# Side-chain swaps in a minibinder for an archaeal nucleotidyl transferase domain protein

The target was a polymerase nucleotidyl transferase domain-containing protein from Archaea.

Target sequence: MERKLTILKPFFEDPNRKYSIRELSRILKINHTTVRQYLNKLVKEGFLSFKKEGLYSFYRIVLSKKTLNLKLYYNLEKLRESGLIEALEKKYDLPVIVLFGSYSSATDDITSDVDLCLISNIEKEVSTEKYEKVLNRKVSIHKFNKKSWEKTKKLNPNLVNSICNGIVLSGELEVL

Starting binder sequence: SSSRSRRRRRLRRLRAFLRWLERQLKRLAKLLKKGKNPKTFEKLYKNFKNFFKAFREIIKFLN

Here is the predicted structure of the unmutated complex.
């Protein structure tokens, strides 16, 4: 499975793109024969589809439930390993952190933000630039304190609904 | 040559990730149990629980 995940990484990062064996071999620095073997296995397993377009053969991700669940694991592990969540936990002293939007449902593409809801009464600024480089995604932090979170529940229910369709990454919050 | 070592490392990462998910689920359940159950936290709990179930099945196939 480790080699399968390595082969799938370009497809998870840019799910709208198709790839040839030659292109993947160059990107991943894995020989053509090994890449072909794993691509064919992944097609058989339902993660990828194969299509011949003229003289060229291409592979594309299949966004089935199984594939999206694996992509969500990829997204969450990449976010955890970036150190961003740990940094926010330290800076804001037990904040509530929710991942929401397309990254939380694995429907993200190369242009998507990583959307985080951050609830804390600590009023500090946070720089996301170094984490954006590691994640290869923009990071969008929606910061609230207790008062503004309660106001947002009334004034912007669509935003609150989007957040509540997300995934809690951190928090033991006395907001209730 | 080192496939056994890579498998062990992968399993450790998966277990660490699963423990992290389980901690978040326990924290959210605690908030709900305090008798303050806004729709926001109930929906987050449901979504997180569903992902946790799905991820446990993924672990079976990753091994």
């Amino acid at each position: 499975m480790e080699r399968k995940l390595t082969i799938l990484k370009p497809f998870f990062e840019d799910p709208n793109r198709k790839y040839s064996i030659r292109e993947l071999s160059r990107i991943l620095k894995i020989n053509h024969t090994t890449v072909r073997q794993y691509l064919n296995k992944l097609v058989k397993e339902g993660f990828l589809s194969f299509k011949k377009e003229g003289l060229y053969s291409f592979y594309r991700i299949v966004l089935s439930k199984k594939t999206l669940n694996l992509k969500l694991y990829y997204n969450l592990e990449k976010l955890r390993e970036s150190g961003l969540i740990e940094a926010l936990e330290k800076k804001y002293d037990l904040p509530v952190i929710v991942l929401f939007g397309s990254y939380s449902s694995a429907t993200d593409d190369i242009t998507s933000d990583v959307d985080l809801c951050l609830i804390s009464n600590i009023e500090k600024e946070v720089s996301t630039e170094k984490y954006e480089k590691v994640l290869n995604r923009k990071v969008s932090i929606h910061k609230f304190n207790k008062k503004s979170w309660e106001k947002t529940k009334k004034l912007n229910p669509n935003l609150v609904n989007s957040i509540c369709n997300g995934i809690v990454l951190s928090g033991e919050l006395e907001v209730l | 040559s080192s496939s056994r070592s890579r498998r062990r490392r992968r399993l450790r990462r998966l277990r660490a990730f699963l423990r992290w998910l389980e901690r978040q689920l326990k924290r959210l359940a605690k908030l709900l149990k305090k008798g303050k159950n806004p729709k926001t936290f109930e929906k987050l709990y449901k979504n997180f629980k569903n992902f946790f179930k799905a991820f446990r099945e993924i672990i079976k196939f990753l091994n």

Every structure and binding outcome described here was predicted by computation, and none was measured.

## Candidate 1: F55Y

With F55Y in place, the target was predicted to be engaged less well than by the starting design, which remained the current lead. Phe55, in the binder's second helix, had rested against the target's Tyr73. Tyrosine keeps that ring but adds a hydroxyl, which is costly to bury without a hydrogen bond. It may have lacked a partner in this setting, though no reliable pose emerged to show it.

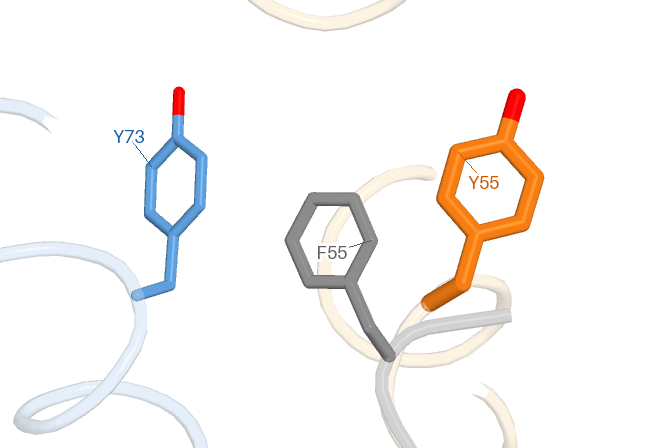
F55Y beside the target's Tyr73, with the old side chain in gray, the new one in orange and the target's residue in blue. The close-ups each come from a single predicted structure, whose polar contacts are dashed; the description keeps to bonds found in a majority of the models.

## Candidate 2: F61V

F61V likely disfavored complex formation, according to the prediction, and was dropped. Phe61, near the end of the binder's second helix, had only grazed the target's Met1, and the valine variant could not be placed with confidence. Valine is smaller and less suited to helices, but so faint a contact did not explain the loss.

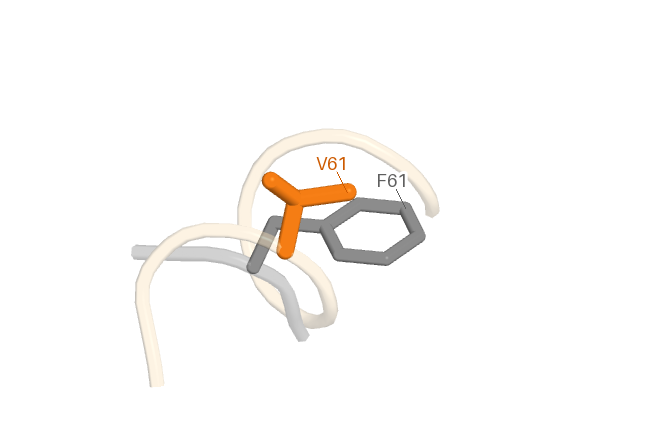
F61V, with no target residue near enough to be drawn.

## Candidate 3: R13L

When R13L went into the binder, predicted affinity fell, and the swap was discarded. Arg13, in the binder's first helix, had brushed the target's Glu77, Arg80 and Glu81. The variant's pose was uncertain, but leucine plausibly suited this charged, mostly acidic patch less well than arginine's long, positively charged side chain.

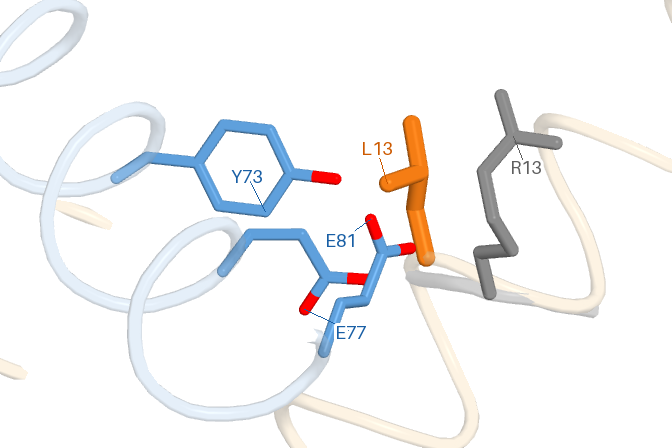
R13L laid onto the earlier design's pose, with the target's Tyr73, Glu77 and Glu81.

## Candidate 4: P38R

Given P38R, binding was expected to be about unaltered, so the current lead stayed. Pro38, at the start of the binder's second helix, had made no consistent contact with the target, which may explain the tolerance for so different a residue. Without a dependable pose, no new contact could be assigned to the arginine.

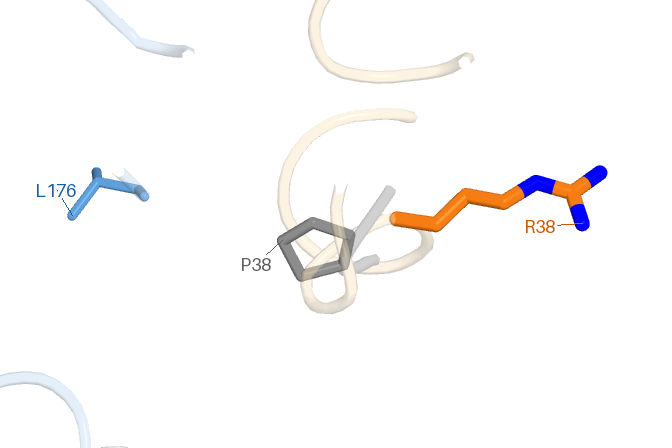
P38R with the target's Leu176.

## Candidate 5: R13K

Compared with the current lead, R13K produced looser predicted binding and was set aside. Lysine preserved the positive charge that the binder's Arg13 had held near the target's Glu77 and Glu81, yet it gave no trustworthy pose. Since leucine had also lost, arginine's reach or its broad hydrogen-bonding tip may have mattered beyond charge alone.

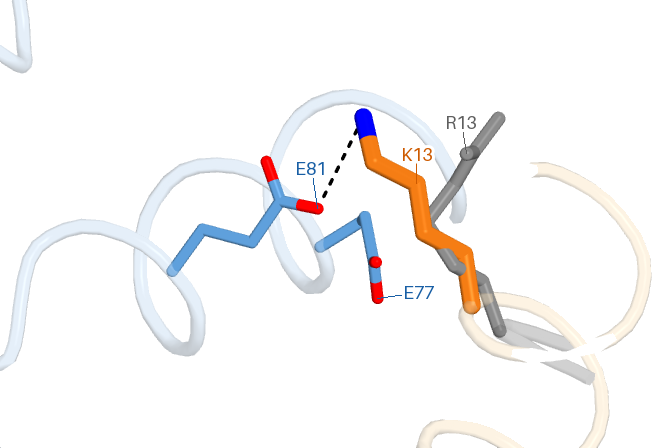
R13K with the target's Glu77 and Glu81.

## Candidate 6: F17W

The model suggested that F17W left affinity lower than before, so phenylalanine stayed. Phe17, in the binder's first helix, had lain against Tyr73 and Leu76 on a target helix, a natural match for a nonpolar ring. Tryptophan's larger double ring may have been hard to accommodate, although the new complex was too uncertain to reveal a clash.

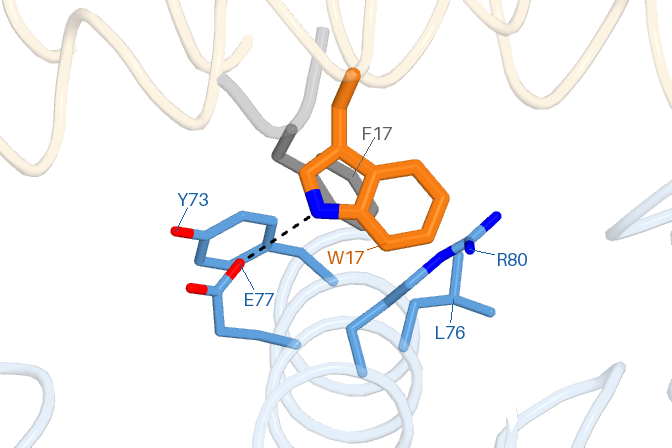
F17W with the target's Tyr73, Leu76, Glu77 and Arg80.

## Candidate 7: K43R, N47I and F61V

With K43R, N47I and F61V in place, modelled engagement was worse than for the current lead, and the set was dropped. The binder's Lys43 had hydrogen-bonded to the target's Asn161. One helical turn along, its Asn47 had leaned on the target's Asn165 and bonded to that residue's backbone, while its Phe61 had skimmed the target's Met1.

The variant had no well-defined placement. F61V had already lost on its own and could have accounted for this result, so the other two swaps could not be judged.

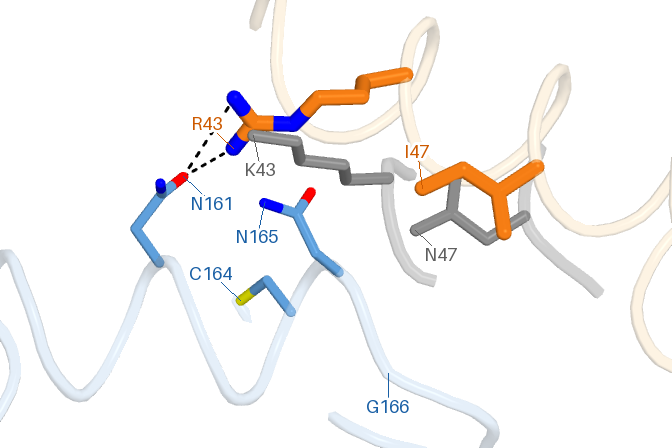
K43R and N47I with the target's Asn161, Cys164, Asn165 and Gly166.

## Candidate 8: R6N, R13L and A54S

Together, R6N, R13L and A54S were predicted to disfavor complex formation, and none was kept. The binder's Arg6 had formed a salt bridge with the target's Glu2, which neutral asparagine cannot do. Its Ala54 had sat against the target's Asn69, and serine made that small side chain polar. R13L repeated an earlier losing swap beside the acidic patch. With no reliable pose, the blame could not be divided.

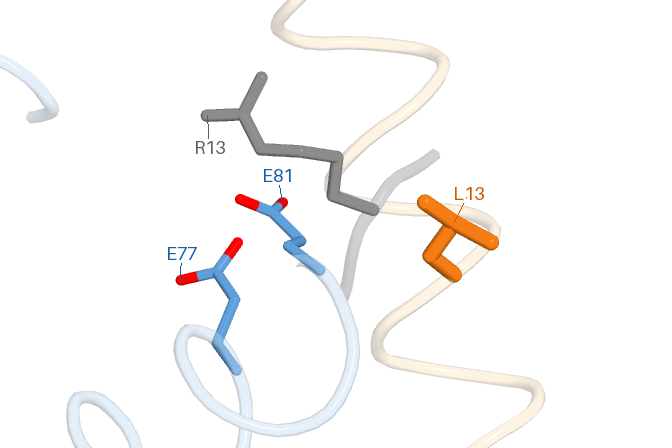
R13L with the target's Glu77 and Glu81.

## Candidate 9: F17H, K36M and K43H

When F17H, K36M and K43H went into the binder, predicted affinity roughly held, and the current lead was retained. The pose, however, shifted. Where the binder's Phe17 had met the target's Tyr73 and Leu76, the more polar histidine only brushed its Val168 and Leu169. Met36, in the binder's loop, grazed the target's Leu176, whereas the lysine had had no steady partner. Binder position 43 traded its hydrogen bond to the target's Asn161 for a light touch on Asn165.

The binder's Thr40, Phe41 and Phe51 also lost their respective contacts with the target's Cys164, Leu176 and Leu76. These thinner contacts did not explain the even outcome.

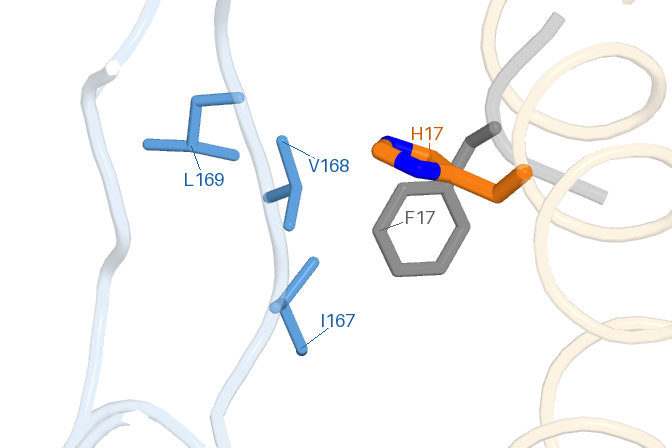
F17H with the target's Ile167, Val168 and Leu169, the old binder laid onto the new pose.

## Candidate 10: T40W

Given T40W, the model expected diminished binding, and threonine stayed. Thr40, early in the binder's second helix, had nestled against the target's Cys164. A spot that suited a small side chain may have lacked room for tryptophan, but the variant's position was too doubtful to confirm this.

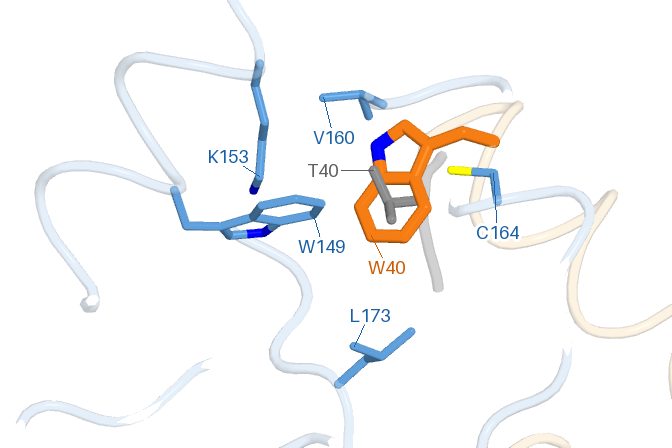
T40W with the target's Trp149, Lys153, Val160, Cys164 and Leu173.

## Candidate 11: F51V

Compared with the current lead, F51V produced tighter predicted binding, and this candidate took its place. Phe51, midway along the binder's second helix, had pressed against the target's Leu72 and Leu76. Valine instead met Ile167 on a target strand, pairing one branched nonpolar side chain with another.

The binder's first helix gained contacts too: its Phe17, Trp20 and Arg27 reached the target's Leu169, Ser170 and Glu172, respectively. Meanwhile its Asn47 and Ile58 lost their packing against the target's Asn165 and Asn69. Removing the bulky ring probably let the helices settle differently, a reminder that a smaller side chain can improve the overall fit.

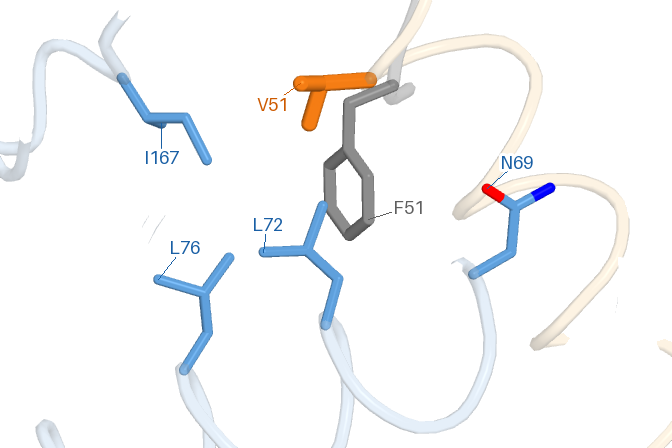
F51V with the target's Asn69, Leu72, Leu76 and Ile167.

## Candidate 12: F55Y

The model suggested that F55Y, now alongside the binder's Val51, left affinity lower than before, and it was not kept. In the current lead, Phe55 lay against the target's Leu72, Tyr73 and Leu76. Those largely nonpolar surroundings may have offered a hydroxyl little, though again the tyrosine variant could not be positioned reliably.

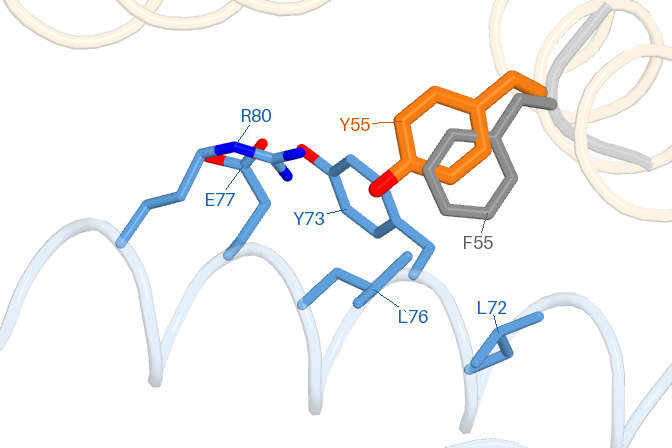
F55Y with the target's Leu72, Tyr73, Leu76, Glu77 and Arg80.

## Candidate 13: K43R, L44K and N47I

With K43R, L44K and N47I in place, the target was predicted to be engaged better, and all three joined F51V in the current lead. The binder's Arg43 kept the lysine's hydrogen bond to the target's Asn161, also bonded to Asn165 and lay against Cys164. Arginine's forked tip is well suited to bridging polar groups in this way.

The binder's Leu44 had only skimmed the target's Cys164, Val168 and Leu173, whereas lysine, which has a long nonpolar stem, rested on the target's Leu176. The binder's Ile47 gave up asparagine's hydrogen bonds to the target backbone at Asn165 and Gly166 and leaned on Asn165 instead.

Elsewhere, the binder's Arg27 left the target's Glu172 for a salt bridge with Glu174, and its Leu28 and Leu31 met the target's Leu173 and Glu174. Its Pro38 and Thr40 lost contacts. No single swap could be credited, since candidate 7, which shared K43R and N47I, differed at several other positions.

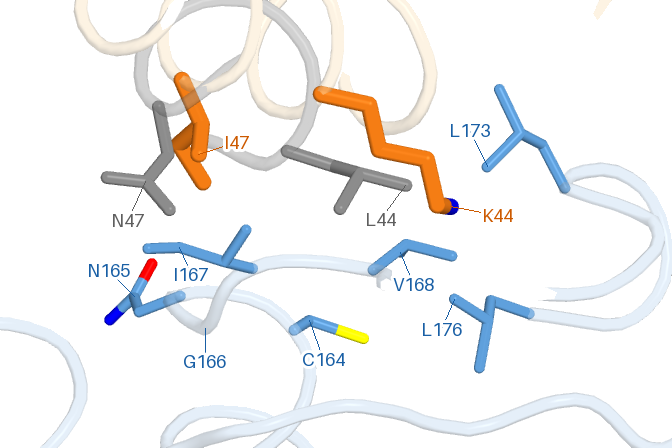
L44K and N47I with the target's Cys164, Asn165, Gly166, Ile167, Val168, Leu173 and Leu176.

## Candidate 14: L14I, Q24Y and F61W

L14I, Q24Y and F61W were predicted to disfavor complex formation strongly, and were discarded. The binder's Leu14 had touched the target's Tyr73, and its Gln24 the target's Leu173. Its Phe61 was by now well seated among the target's Met1, Lys4, Phe47 and Leu70. Tryptophan may have overfilled that site, but isoleucine's different branching or tyrosine's bulk could also have hurt. No credible pose emerged to separate these possibilities.

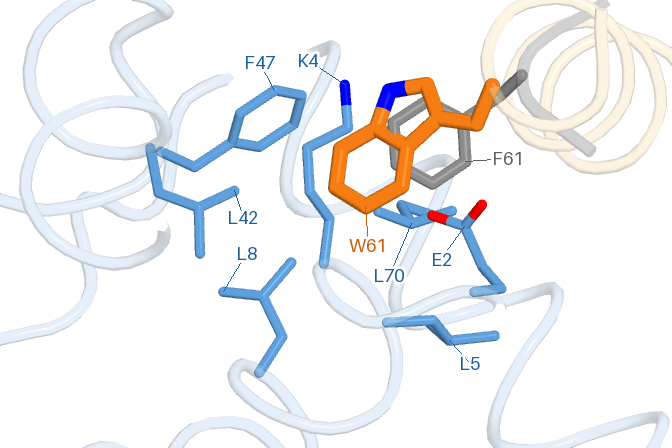
F61W with the target's Glu2, Lys4, Leu5, Leu8, Leu42, Phe47 and Leu70.

## Candidate 15: R27Q, L28I and V51A

When R27Q, L28I and V51A went into the binder, predicted affinity fell sharply, so the current lead stood. Glutamine removed the charge behind the salt bridge to the target's Glu174, isoleucine reshaped the side chain meeting its Leu173, and alanine shortened the one meeting its Ile167. Any of these could have contributed, and the variant's placement was unresolved.

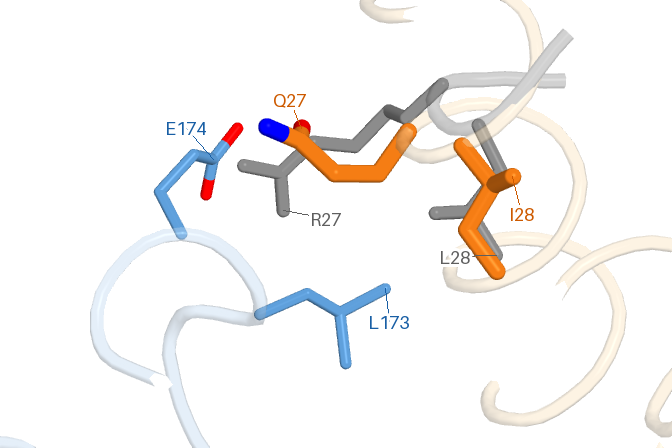
R27Q and L28I laid onto the earlier design's pose, with the target's Leu173 and Glu174.

## Candidate 16: R43M

Given R43M, binding was expected to be greatly diminished, and arginine stayed. Methionine is long and flexible, but it cannot reproduce the hydrogen bonds from the binder's Arg43 to the target's Asn161 and Asn165. Although the variant gave no dependable pose, this lone swap suggested that those bonds were an important anchor for the current lead.

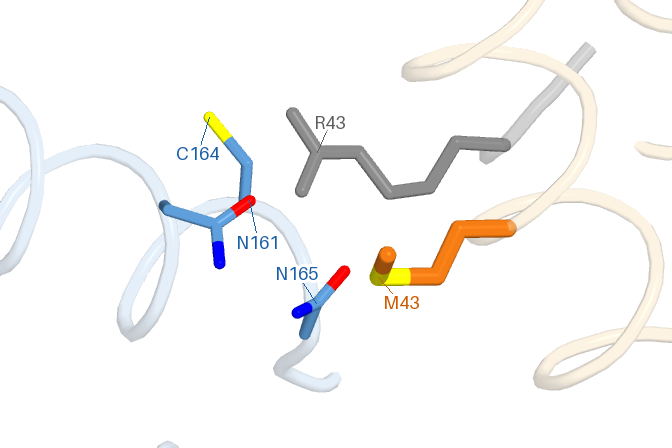
R43M with the target's Asn161, Cys164 and Asn165.

## Candidate 17: F55M

Compared with the current lead, F55M produced far looser predicted binding and was dropped. Methionine kept phenylalanine's contact with the target's Tyr73 but lost Leu72 and Leu76. The binder's Arg10 and Trp20 also parted from the target's Glu77 and Leu169, and its Arg13 lost a salt bridge to the target's Glu81. The flexible chain apparently surrendered the ring's packing and supplied nothing in return.

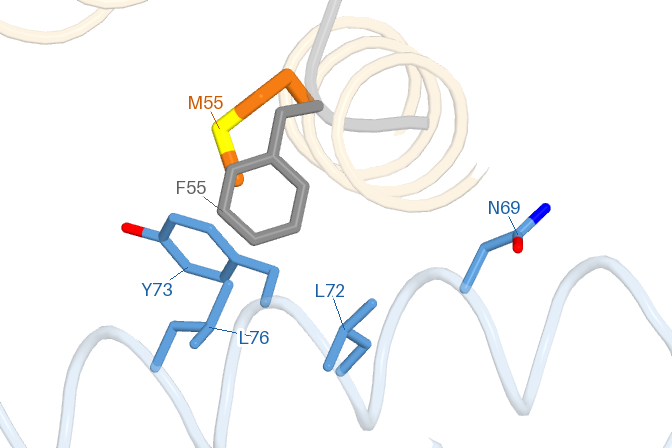
F55M with the target's Asn69, Leu72, Tyr73 and Leu76.

## Candidate 18: F55Y

The model suggested that F55Y left affinity far higher than before, and this candidate became the current lead. Like methionine, the binder's Tyr55 kept the target's Tyr73 while losing Leu72 and Leu76, but it also hydrogen-bonded to the target's Glu77.

The pose shifted, bringing the binder's Arg43, Ile47 and Ala54 against the target's Asn165, Gly166 and Leu72, respectively. In exchange, its Arg10, Arg13 and Trp20 lost contacts with the target's Glu77, Glu81 and Val168.

The same swap had lost twice, and only K43R, L44K and N47I distinguished this candidate from candidate 12. Together, those swaps probably supported a pose in which the hydroxyl could find a partner.

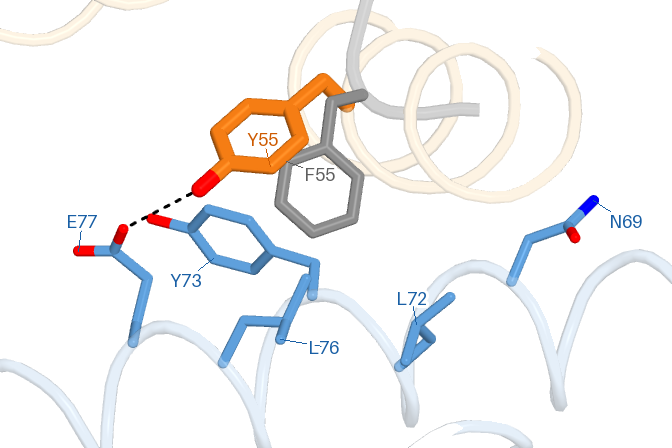
F55Y with the target's Asn69, Leu72, Tyr73, Leu76 and Glu77.

## The design with K43R, L44K, N47I, F51V and F55Y

Candidate 18 was the best overall, with a confidently modelled interface and far better predicted binding than the starting design.

Final binder sequence: SSSRSRRRRRLRRLRAFLRWLERQLKRLAKLLKKGKNPKTFERKYKIFKNVFKAYREIIKFLN

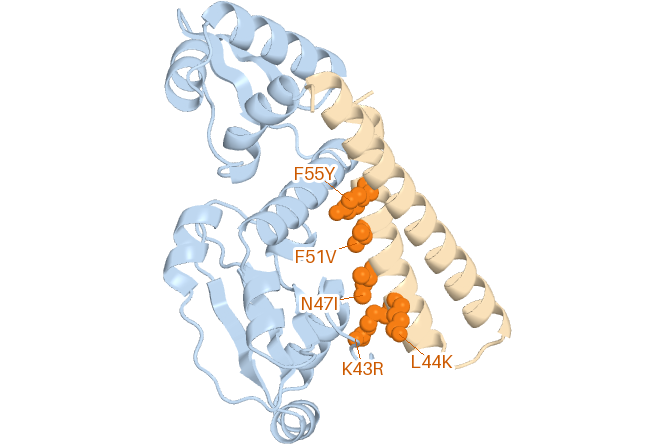
The whole final complex, with the target in pale blue, the binder in pale orange and the side chains that differ from the start as orange spheres.

## What this target wants from a binder

The predictions favored an interface carried mainly by the binder's second helix. Near its start, they favored arginine at position 43 to hydrogen-bond with the target's Asn161 and Asn165, with the binder's small Thr40 and long Lys44 against the target's Val175. In the middle, branched nonpolar side chains at binder positions 47 and 51 covered the target's Ile167.

Farther along, the binder's Ala54, Tyr55, Glu57 and Ile58 lined the target's helical stretch from Lys66 to Glu77. Tyrosine was favored at 55 only once positions 43, 44 and 47 had changed. The binder's Phe61 filled a largely nonpolar site that included the target's Leu5, Leu8, Leu42, Phe47 and Leu70. From the binder's first helix, Arg10 formed a salt bridge with the target's Glu2, and Leu14 met the target's Tyr73.

In the settings tried, the predictions argued against tryptophan at binder positions 17 and 40, methionine at 43 and 55, valine at 61, and leucine or lysine at 13. Swaps that lost only in groups remained individually unjudged. As F55Y showed, a swap disfavored in one design could be favored once other parts of the interface had changed.